Nanobody edits against a Shewanella DUF2384 domain-containing protein

The target is a DUF2384 domain-containing protein from Shewanella, or possibly one domain of it.

Target sequence: MKNVNELDEHSLNVGLKTVLTILDKWGCASQDVAKLLLMPNYDSTRCYEAKGLSEAQIIRLSYILNIHTSLKCYFSNPDNVYGFMNMKNSNPPFYGKKPLDVLINGTEQEFEVVMNALDSLIIR

Starting nanobody, numbered sequentially along its chain: QVQLVESGGGLVQPGGSLRLSCVDSRSGFGVRDKNWYRQAPGKERELVAALTRLGGTDYADSVKGRFTISRDNAKNTVYLQMRDLKPEDTAVYYCNLFLKPLGVRTPWGQGTQVTVSS

The two are predicted to dock like this:
């Protein structure tokens, strides 16, 4: 797939590393990362590169980066920035679930729904 | 492998208006920044209008005040409303979507020709 050129590959590697760091700070286990990033054999002890990522995986990275950006814009306290996704949330669209679990158990549509919910916090 | 499909171009007199559309049926439309570019014969492709995911806009100086970029996420469509068209706006117009944090662009579509002449 020719969606990535040489310059994009460097940025993708930085993005992948950043996302893996974010997911660790959100409290994801390896099996959660595997589901979130469509990496069924994910092992936190291995070094991963962006080369060979599918478009679907790249889109997942983008959603997570944008969700994190919105959290950073809304919260000043790091405990809330990194903790929000792993806390049960009674508000729509979470309905008592953790936002992280909505993503882990969902499709790309759930990523969009969660991202839009967080965007609403910072756009209002 | 569905690509971006640009449409809405045509022949128009100076001072006229056109609305260009770009439909992208790929996943991730809502997370991508939306851009319009144009390329006149013998010239390099240039950015004309940009719309960030959160709604921020930017325009080339040559079109500022005359062109408006917008989107309809439900239809996976980005628009370029062009008003007060001038002969120098004659070009093939391309839509291109961009994952800014990652530096990834969609492949280029075929574009849509806009010709401004009397």

Every structure and every change in binding described here is a prediction, not a measurement.

1. How does S to L at position 27, in the binder's CDR1, affect predicted binding? Result: The mutant comes out behind in the prediction, so the starting design remains the parent, the design on which the next mutant is built. The binder's S27 only grazes the target's I59 and E108. Leucine rests against E108, the binder shifts on the target, and its L99 gains contact with the target's S62. The added contacts do not explain the setback, though a greasy side chain is a poor partner for glutamate's charged end.

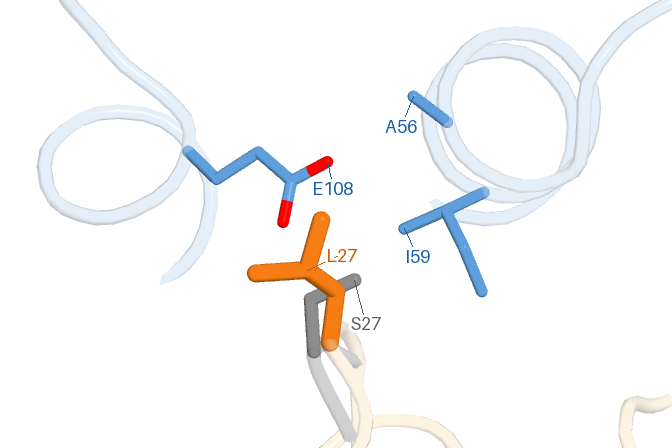
S to L at position 27, with the old side chain in gray, the new one in orange and the target's A56, I59 and E108 in blue. The close-ups each come from a single predicted structure, whose polar contacts are dashed; the description keeps to bonds found in a majority of the models.

2. What follows from L to F at position 99, in CDR3? Result: The prediction puts this mutant behind, and leucine stays. The binder's L99 lies against the target's I59, whereas phenylalanine reaches I58 and S62 as well. Touching more of this helix is evidently not enough. One possible reading is that a flat, rigid ring fits its contours less comfortably than leucine does.

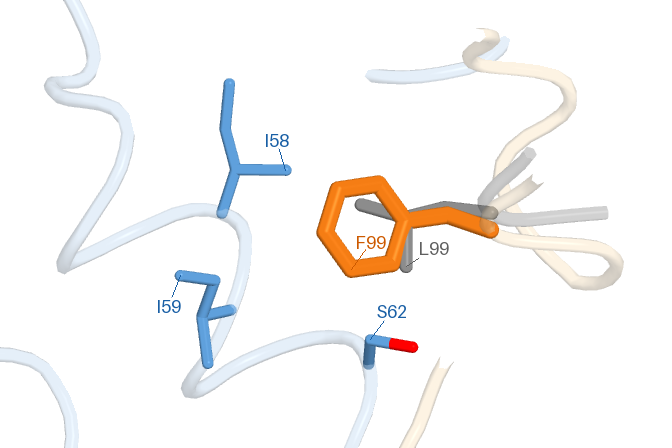
L to F at position 99, with the target's I58, I59 and S62.

3. What does K to P at position 100, also in CDR3, do? Result: It comes out ahead in the prediction, and the mutant becomes the parent. The lysine has no lasting contact with the target. With proline here, the binder's backbone hydrogen-bonds to the target's S62 and N66, and the neighbouring L99 also settles against S62. Proline has no backbone hydrogen to donate, so its carbonyl must be the partner. Its ring restricts the backbone and may hold the loop in a shape that suits the helix.

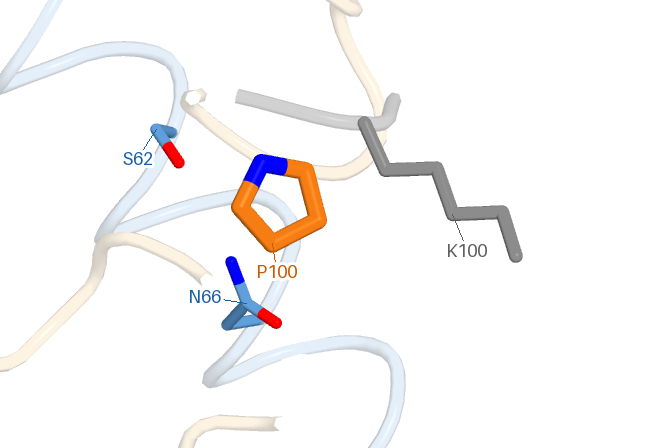
K to P at position 100, with the target's S62 and N66.

4. How does the binder fare with R to E at position 53 in CDR2, together with R to Q at position 105 and T to R at position 106 in CDR3? Result: It falls far behind in the prediction, and none of the edits is kept. The mutant cannot be placed reliably on the target. In the parent, the binder's R53 hydrogen-bonds to the target's N66, lies along N66 and M115, and forms a salt bridge with D119. The binder's R105 merely brushes the target's V4, and T106 has no stable partner. Putting a negative charge where D119 had a positive partner is the likeliest cause, but this mutant cannot separate the three edits.

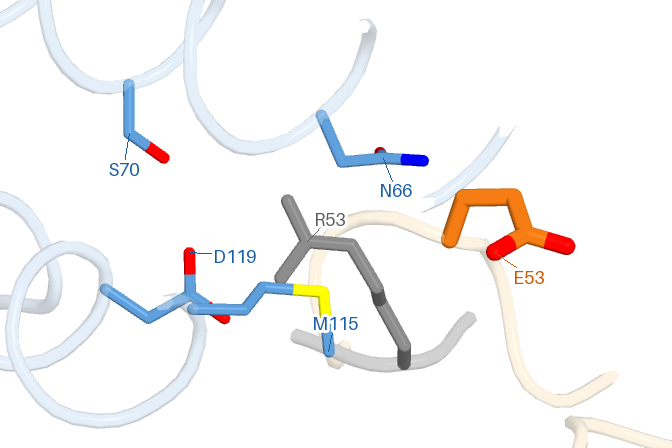
R to E at position 53, laid onto the parent's pose, with the target's N66, S70, M115 and D119.

5. What is the effect of V to T at position 104, in CDR3? Result: The mutant comes out behind in the prediction, and valine is retained. The binder's V104 nestles against the target's L12, while threonine keeps no consistent contact. The two side chains have nearly the same shape, with a hydroxyl replacing a methyl group. That suggests the spot rewards nonpolar character, since a hydroxyl would give up water here and get no hydrogen bond from leucine's side chain in return.

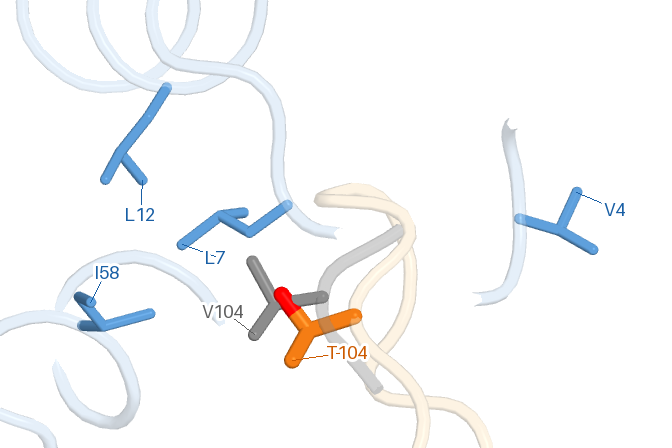
V to T at position 104, with the target's V4, L7, L12 and I58.

6. What happens with R to F at position 32, in CDR1? Result: The mutant is about level with the parent in the prediction and is not carried forward. The binder's R32 forms a salt bridge with the target's E55, and phenylalanine trades this for nonpolar contact with I59. Meanwhile the binder's L99 leaves I59, and P100 loses its backbone hydrogen bonds to the target's S62 and N66. The ring may make up for these losses, or the lost contacts may be worth little.

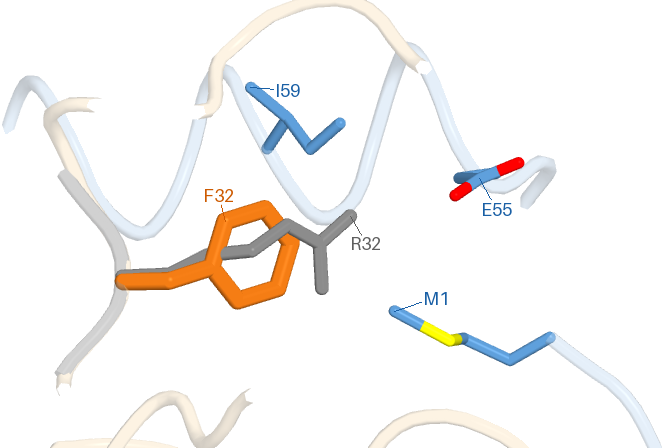
R to F at position 32, with the target's M1, E55 and I59.

7. How does L to V at position 99 compare with the parent? Result: It comes out far behind in the prediction, and L99 stays. In this parent the leucine touches the target's I58, I59 and S62, but with valine no dependable arrangement of the complex emerges. Valine is shorter and branches next to the backbone, so it may fail to reach the helix or may distort the loop. Since phenylalanine also trails, the position appears to select for leucine's shape as well as its greasiness.

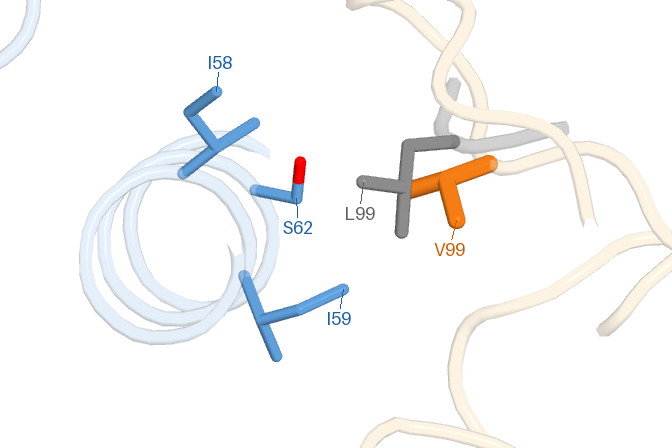
L to V at position 99, with the target's I58, I59 and S62.

8. What comes of G to D at position 30, in CDR1? Result: Predicted binding is about the same, and the parent is unchanged. The glycine only skims the target's Y63, E112 and M115. Aspartate presses against E112 and hydrogen-bonds to it through the backbone, but also brings two negative charges close together. The binder shifts, so that its G28 hydrogen bond moves from the target's E108 to E112, its R32 salt bridge from E55 to E108, and its V31 contact from S62 to E112. The loop seems able to exchange partners along this acidic stretch with no net gain.

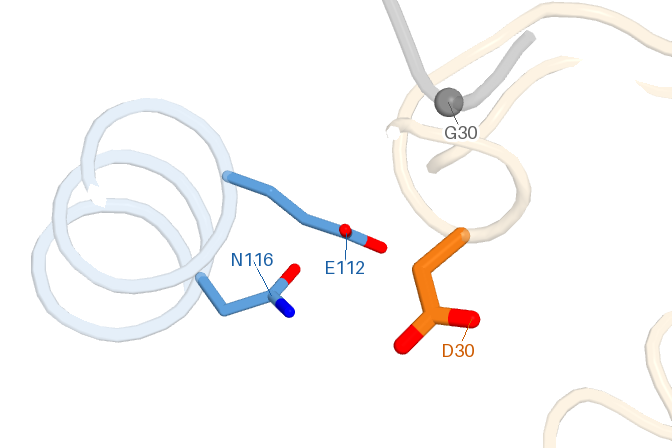
G to D at position 30, with the target's E112 and N116.

9. What does R to S at position 53, in CDR2, do to the prediction? Result: The mutant lands far behind, so arginine is kept. Serine still hydrogen-bonds to the target's N66, but the salt bridge with D119 and the close fit against N66 and M115 are gone. The binder's L54 also comes away from the target's D119 and I123, and P100 loses its bond to S62. This single edit shows that position 53 matters in its own right. Arginine's length and positive charge probably anchor CDR2 in a way that a short polar side chain cannot.

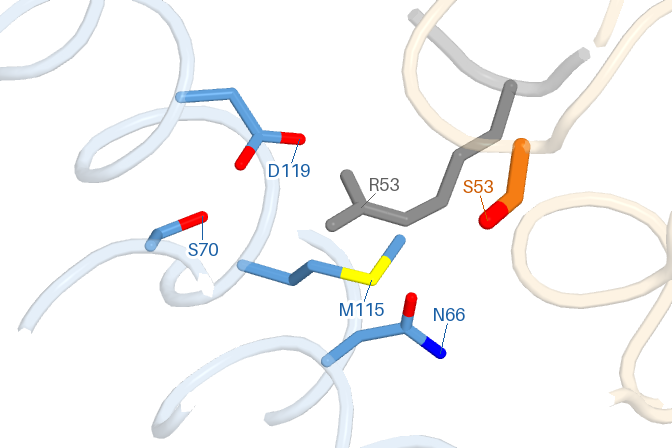
R to S at position 53, with the target's N66, S70, M115 and D119.

10. What is the combined effect of V to I at position 31 and R to W at position 32 in CDR1, with P to F at position 101 and G to Y at position 103 in CDR3? Result: The mutant comes out ahead in the prediction, and all four edits pass into the new parent. The binder's I31 keeps valine's contacts with the target's S62, Y63 and M115 and adds N66. W32 gives up the salt bridge with the target's E55 to lean on I59. F101 covers the target's L65, as proline did, and extends to N66 and T69. Y103 rests on the target's S11, where glycine only brushed D8.

Elsewhere the binder's L102 gains contact with the target's I58 and L61, while L54 loses I123, L99 loses I59 and P100 loses its bond to S62. Larger side chains plausibly bury more of the helical surface, but no single edit can take the credit.

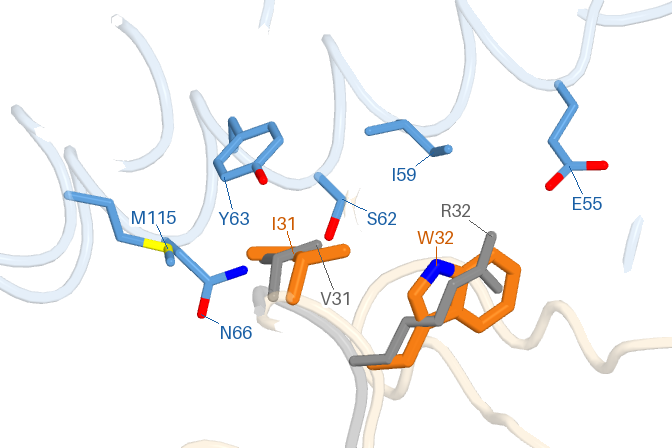
V to I at position 31 and R to W at position 32, with the target's E55, I59, S62, Y63, N66 and M115.

11. Where do G to I at position 28, I to L at position 31, F to E at position 101 and Y to E at position 103 leave the binder? Result: They leave it behind the parent in the prediction, and all are dropped. In CDR1, I28 replaces glycine's backbone hydrogen bond to the target's E108 with contacts along E108, Q109 and E112, and the binder's S27 loses its own bond to E108. L31 touches the target's I59 but no longer N66. In CDR3, E101 hydrogen-bonds to the target's S62 and N66 and stays against L65, but loses T69. E103 remains on the target's S11, with its charge near that of D8. Repulsion there and the loss of the ring at 101 are plausible costs, though neither is tested alone.

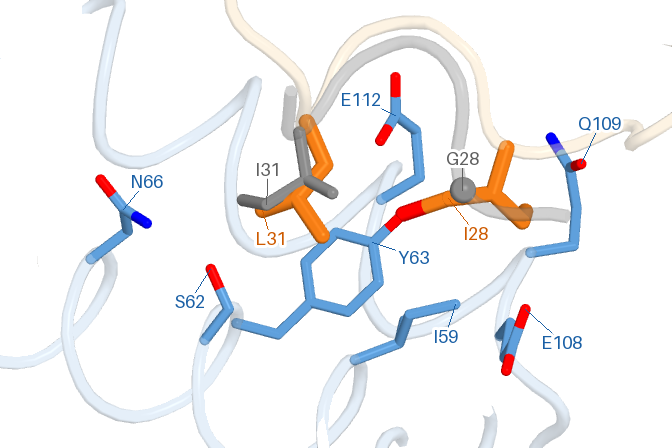
I to L at position 31 and G to I at position 28, with the target's I59, S62, Y63, N66, E108, Q109 and E112.

12. How does G to S at position 28 fare on this parent? Result: The prediction places it far behind, and glycine stays. The binder's G28 makes a backbone hydrogen bond to the target's E108, whereas the serine mutant yields no trustworthy model of the complex. There are thus no new contacts to explain so large an effect from so small an edit, and the result speaks only for serine in this particular sequence.

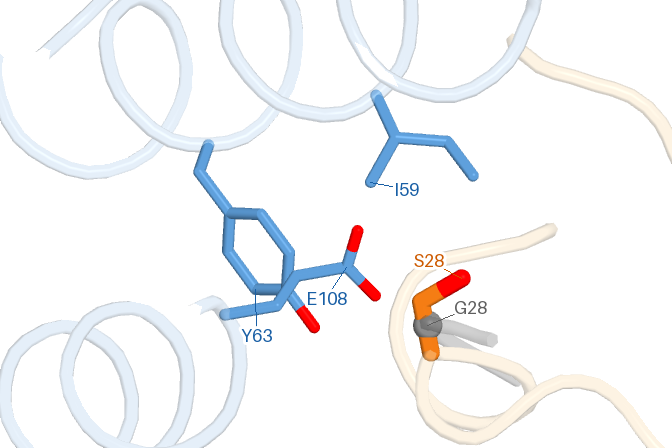
G to S at position 28, laid onto the parent's pose, with the target's I59, Y63 and E108.

13. What does G to R at position 30 bring? Result: The mutant comes out roughly even in the prediction and is not adopted. Glycine hardly reaches the target's E112, while arginine lies against it and forms a salt bridge. The binder's L54 also regains the target's I123. The charges match, yet the outcome resembles that of aspartate here on an earlier parent. Perhaps pairing the charges only just repays the cost of removing their water and ordering a long side chain.

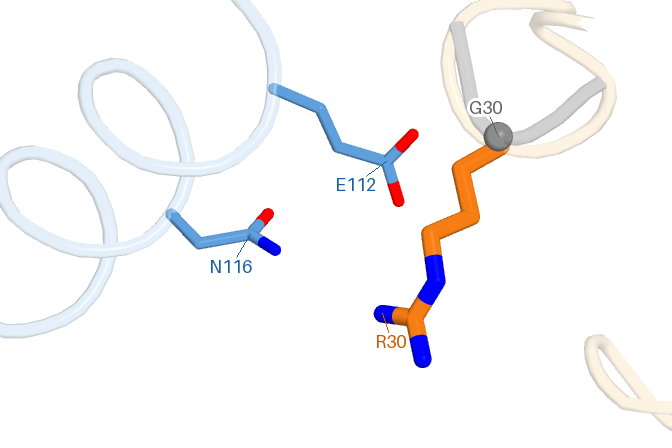
G to R at position 30, with the target's E112 and N116.

14. What is the consequence of L to N at position 102, in CDR3? Result: This mutant comes out far behind in the prediction, and the parent stands. The binder's L102 sits among the target's L12, I58, L61, S62 and L65, a mostly nonpolar pocket between helices. With asparagine, the position of the binder becomes uncertain. Asparagine is close to leucine in size, so the likely problem is its polar amide, which would find few hydrogen-bond partners in such a pocket.

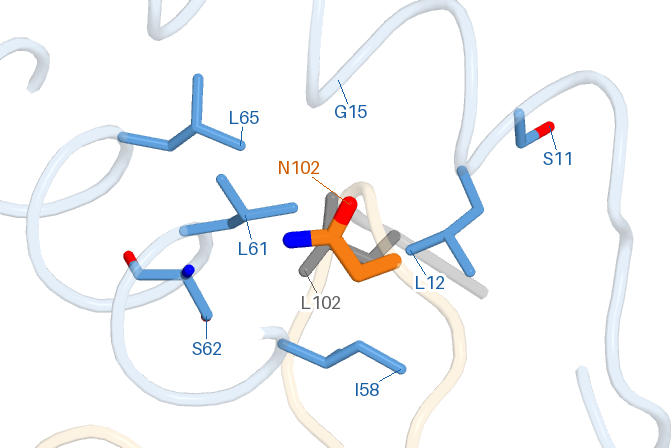
L to N at position 102, with the target's S11, L12, G15, I58, L61, S62 and L65.

15. How do G to R at position 30, F to L at position 98 and Y to H at position 103 perform together? Result: They come out ahead in the prediction, and the parent takes on all three. The binder's R30 forms its salt bridge with the target's E112 and also touches N116. Neither phenylalanine nor leucine at 98 has a lasting target contact, so any effect there is probably indirect. H103 stays against the target's S11, as tyrosine did, and adds a hydrogen bond to it. Since R30 alone makes little difference, the gain presumably needs L98, H103 or some combination of the edits. Histidine's bond is an appealing explanation but is not isolated.

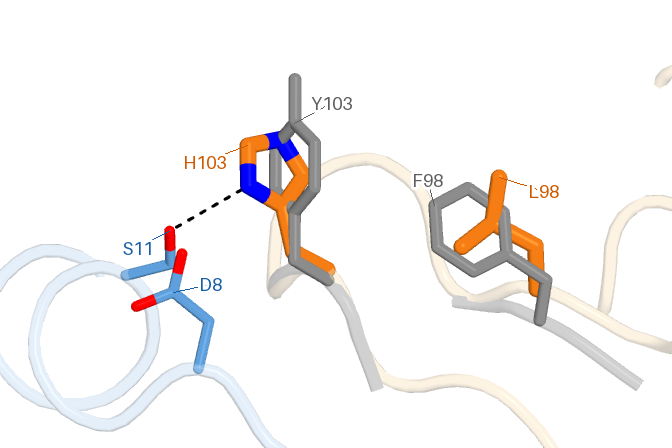
Y to H at position 103 and F to L at position 98, with the target's D8 and S11.

16. What happens with L to W at position 102? Result: The mutant ends up far behind in the prediction, and leucine remains. In this parent, the binder's L102 contacts the target's L12, L61, S62 and L65. Tryptophan keeps L12 and L61, reaches S11, G15 and I58, and hydrogen-bonds to S62, but loses L65 as the binder shifts. The binder's I31 now meets the target's I59, and W32 and V104 meet V4. However, L99 loses the target's S62, F101 loses T69, and H103 loses its bond to S11. The ring seems too bulky to enter the pocket without dislodging its neighbours.

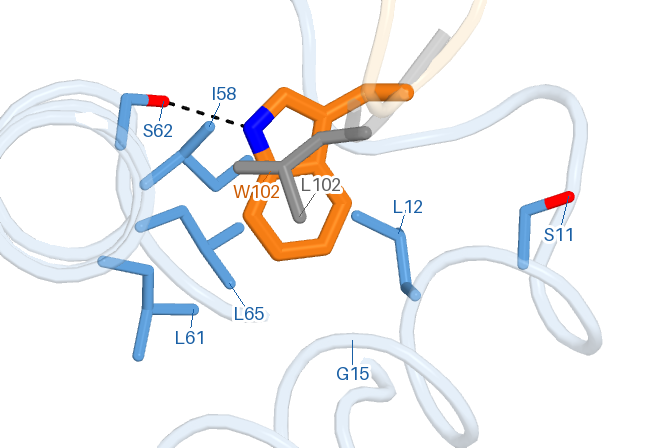
L to W at position 102, with the target's S11, L12, G15, I58, L61, S62 and L65.

17. How does G to S at position 28 fare on the parent carrying R30, L98 and H103? Result: It comes out ahead in the prediction and is kept. The binder's S28 rests against the target's I59, in place of glycine's backbone hydrogen bond to E108, and S27 loses its bond to E108 as well. These contacts do not readily explain the gain. The same edit falls far behind in mutant 12, whose parent differs only at positions 30, 98 and 103. Possibly R30 now steadies CDR1 against the target's E112, but the firmer lesson is that an edit's predicted effect can reverse with its surroundings.

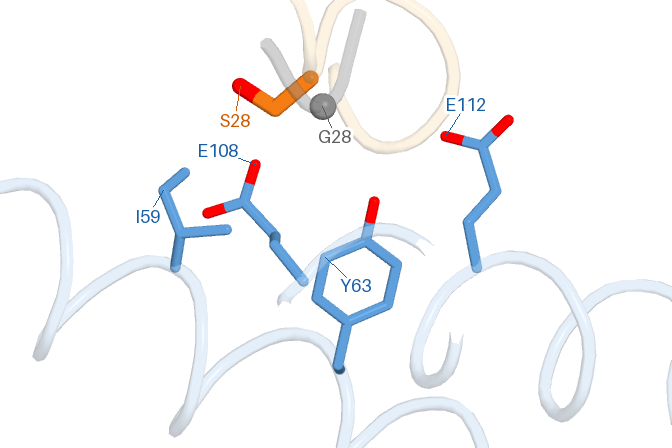
G to S at position 28, with the target's I59, Y63, E108 and E112.

Mutant 17 is the best design overall. It comes out far ahead of the starting design in the prediction, and its interface is modelled with confidence. It differs from the start by S28, R30, I31, W32, L98, P100, F101 and H103.

Final sequence: QVQLVESGGGLVQPGGSLRLSCVDSRSSFRIWDKNWYRQAPGKERELVAALTRLGGTDYADSVKGRFTISRDNAKNTVYLQMRDLKPEDTAVYYCNLLLPFLHVRTPWGQGTQVTVSS

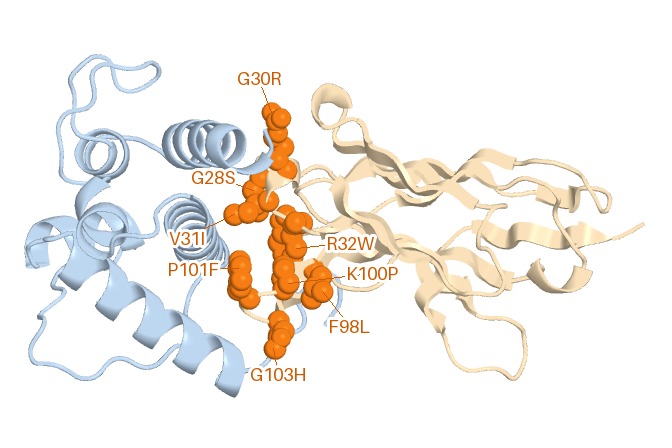
The whole final complex, with the target in pale blue, the binder in pale orange and the side chains that differ from the start as orange spheres.

Against this target, the predictions favor a well-fitted nonpolar CDR3 supported by a charged anchor in CDR2. Leucine at the binder's position 102 fills the pocket lined by the target's L12, G15, I58, L61, S62 and L65. Leucine at 99 lies against the same helix as the target's S62, and valine at 104 covers the target's L12 and nearby N5 and L7. Proline at 100 is favored, perhaps for loop shape, since its hydrogen bonds do not persist in the final model. Arginine at 53 spans the target's N66, M115 and D119, with the binder's L54 alongside on D119 and I123.

Around these, the predictions favor, as parts of combined edits, the binder's I31 on the target's S62, Y63 and M115, W32 on I59, F101 on L65, N66 and T69, and H103 bonded to S11. The binder's R26 and R30 pair with the target's E55 and E112, although the latter salt bridge brings no clear predicted gain alone. Serine at 28 is favored only in the later sequence. In the final model, the binder's R105, P107 and W108 also meet the target's N-terminal loop at N3, V4 and E6.

The predictions argue against a polar side chain at the binder's 102 or 104, a bulky ring at 99 or 102, valine at 99, leucine at 27, and a short or acidic replacement for R53. Acid at 103, near the target's D8, is also suspect. Throughout, they favor side chains that fit without displacing their neighbours over those that simply touch more of the target.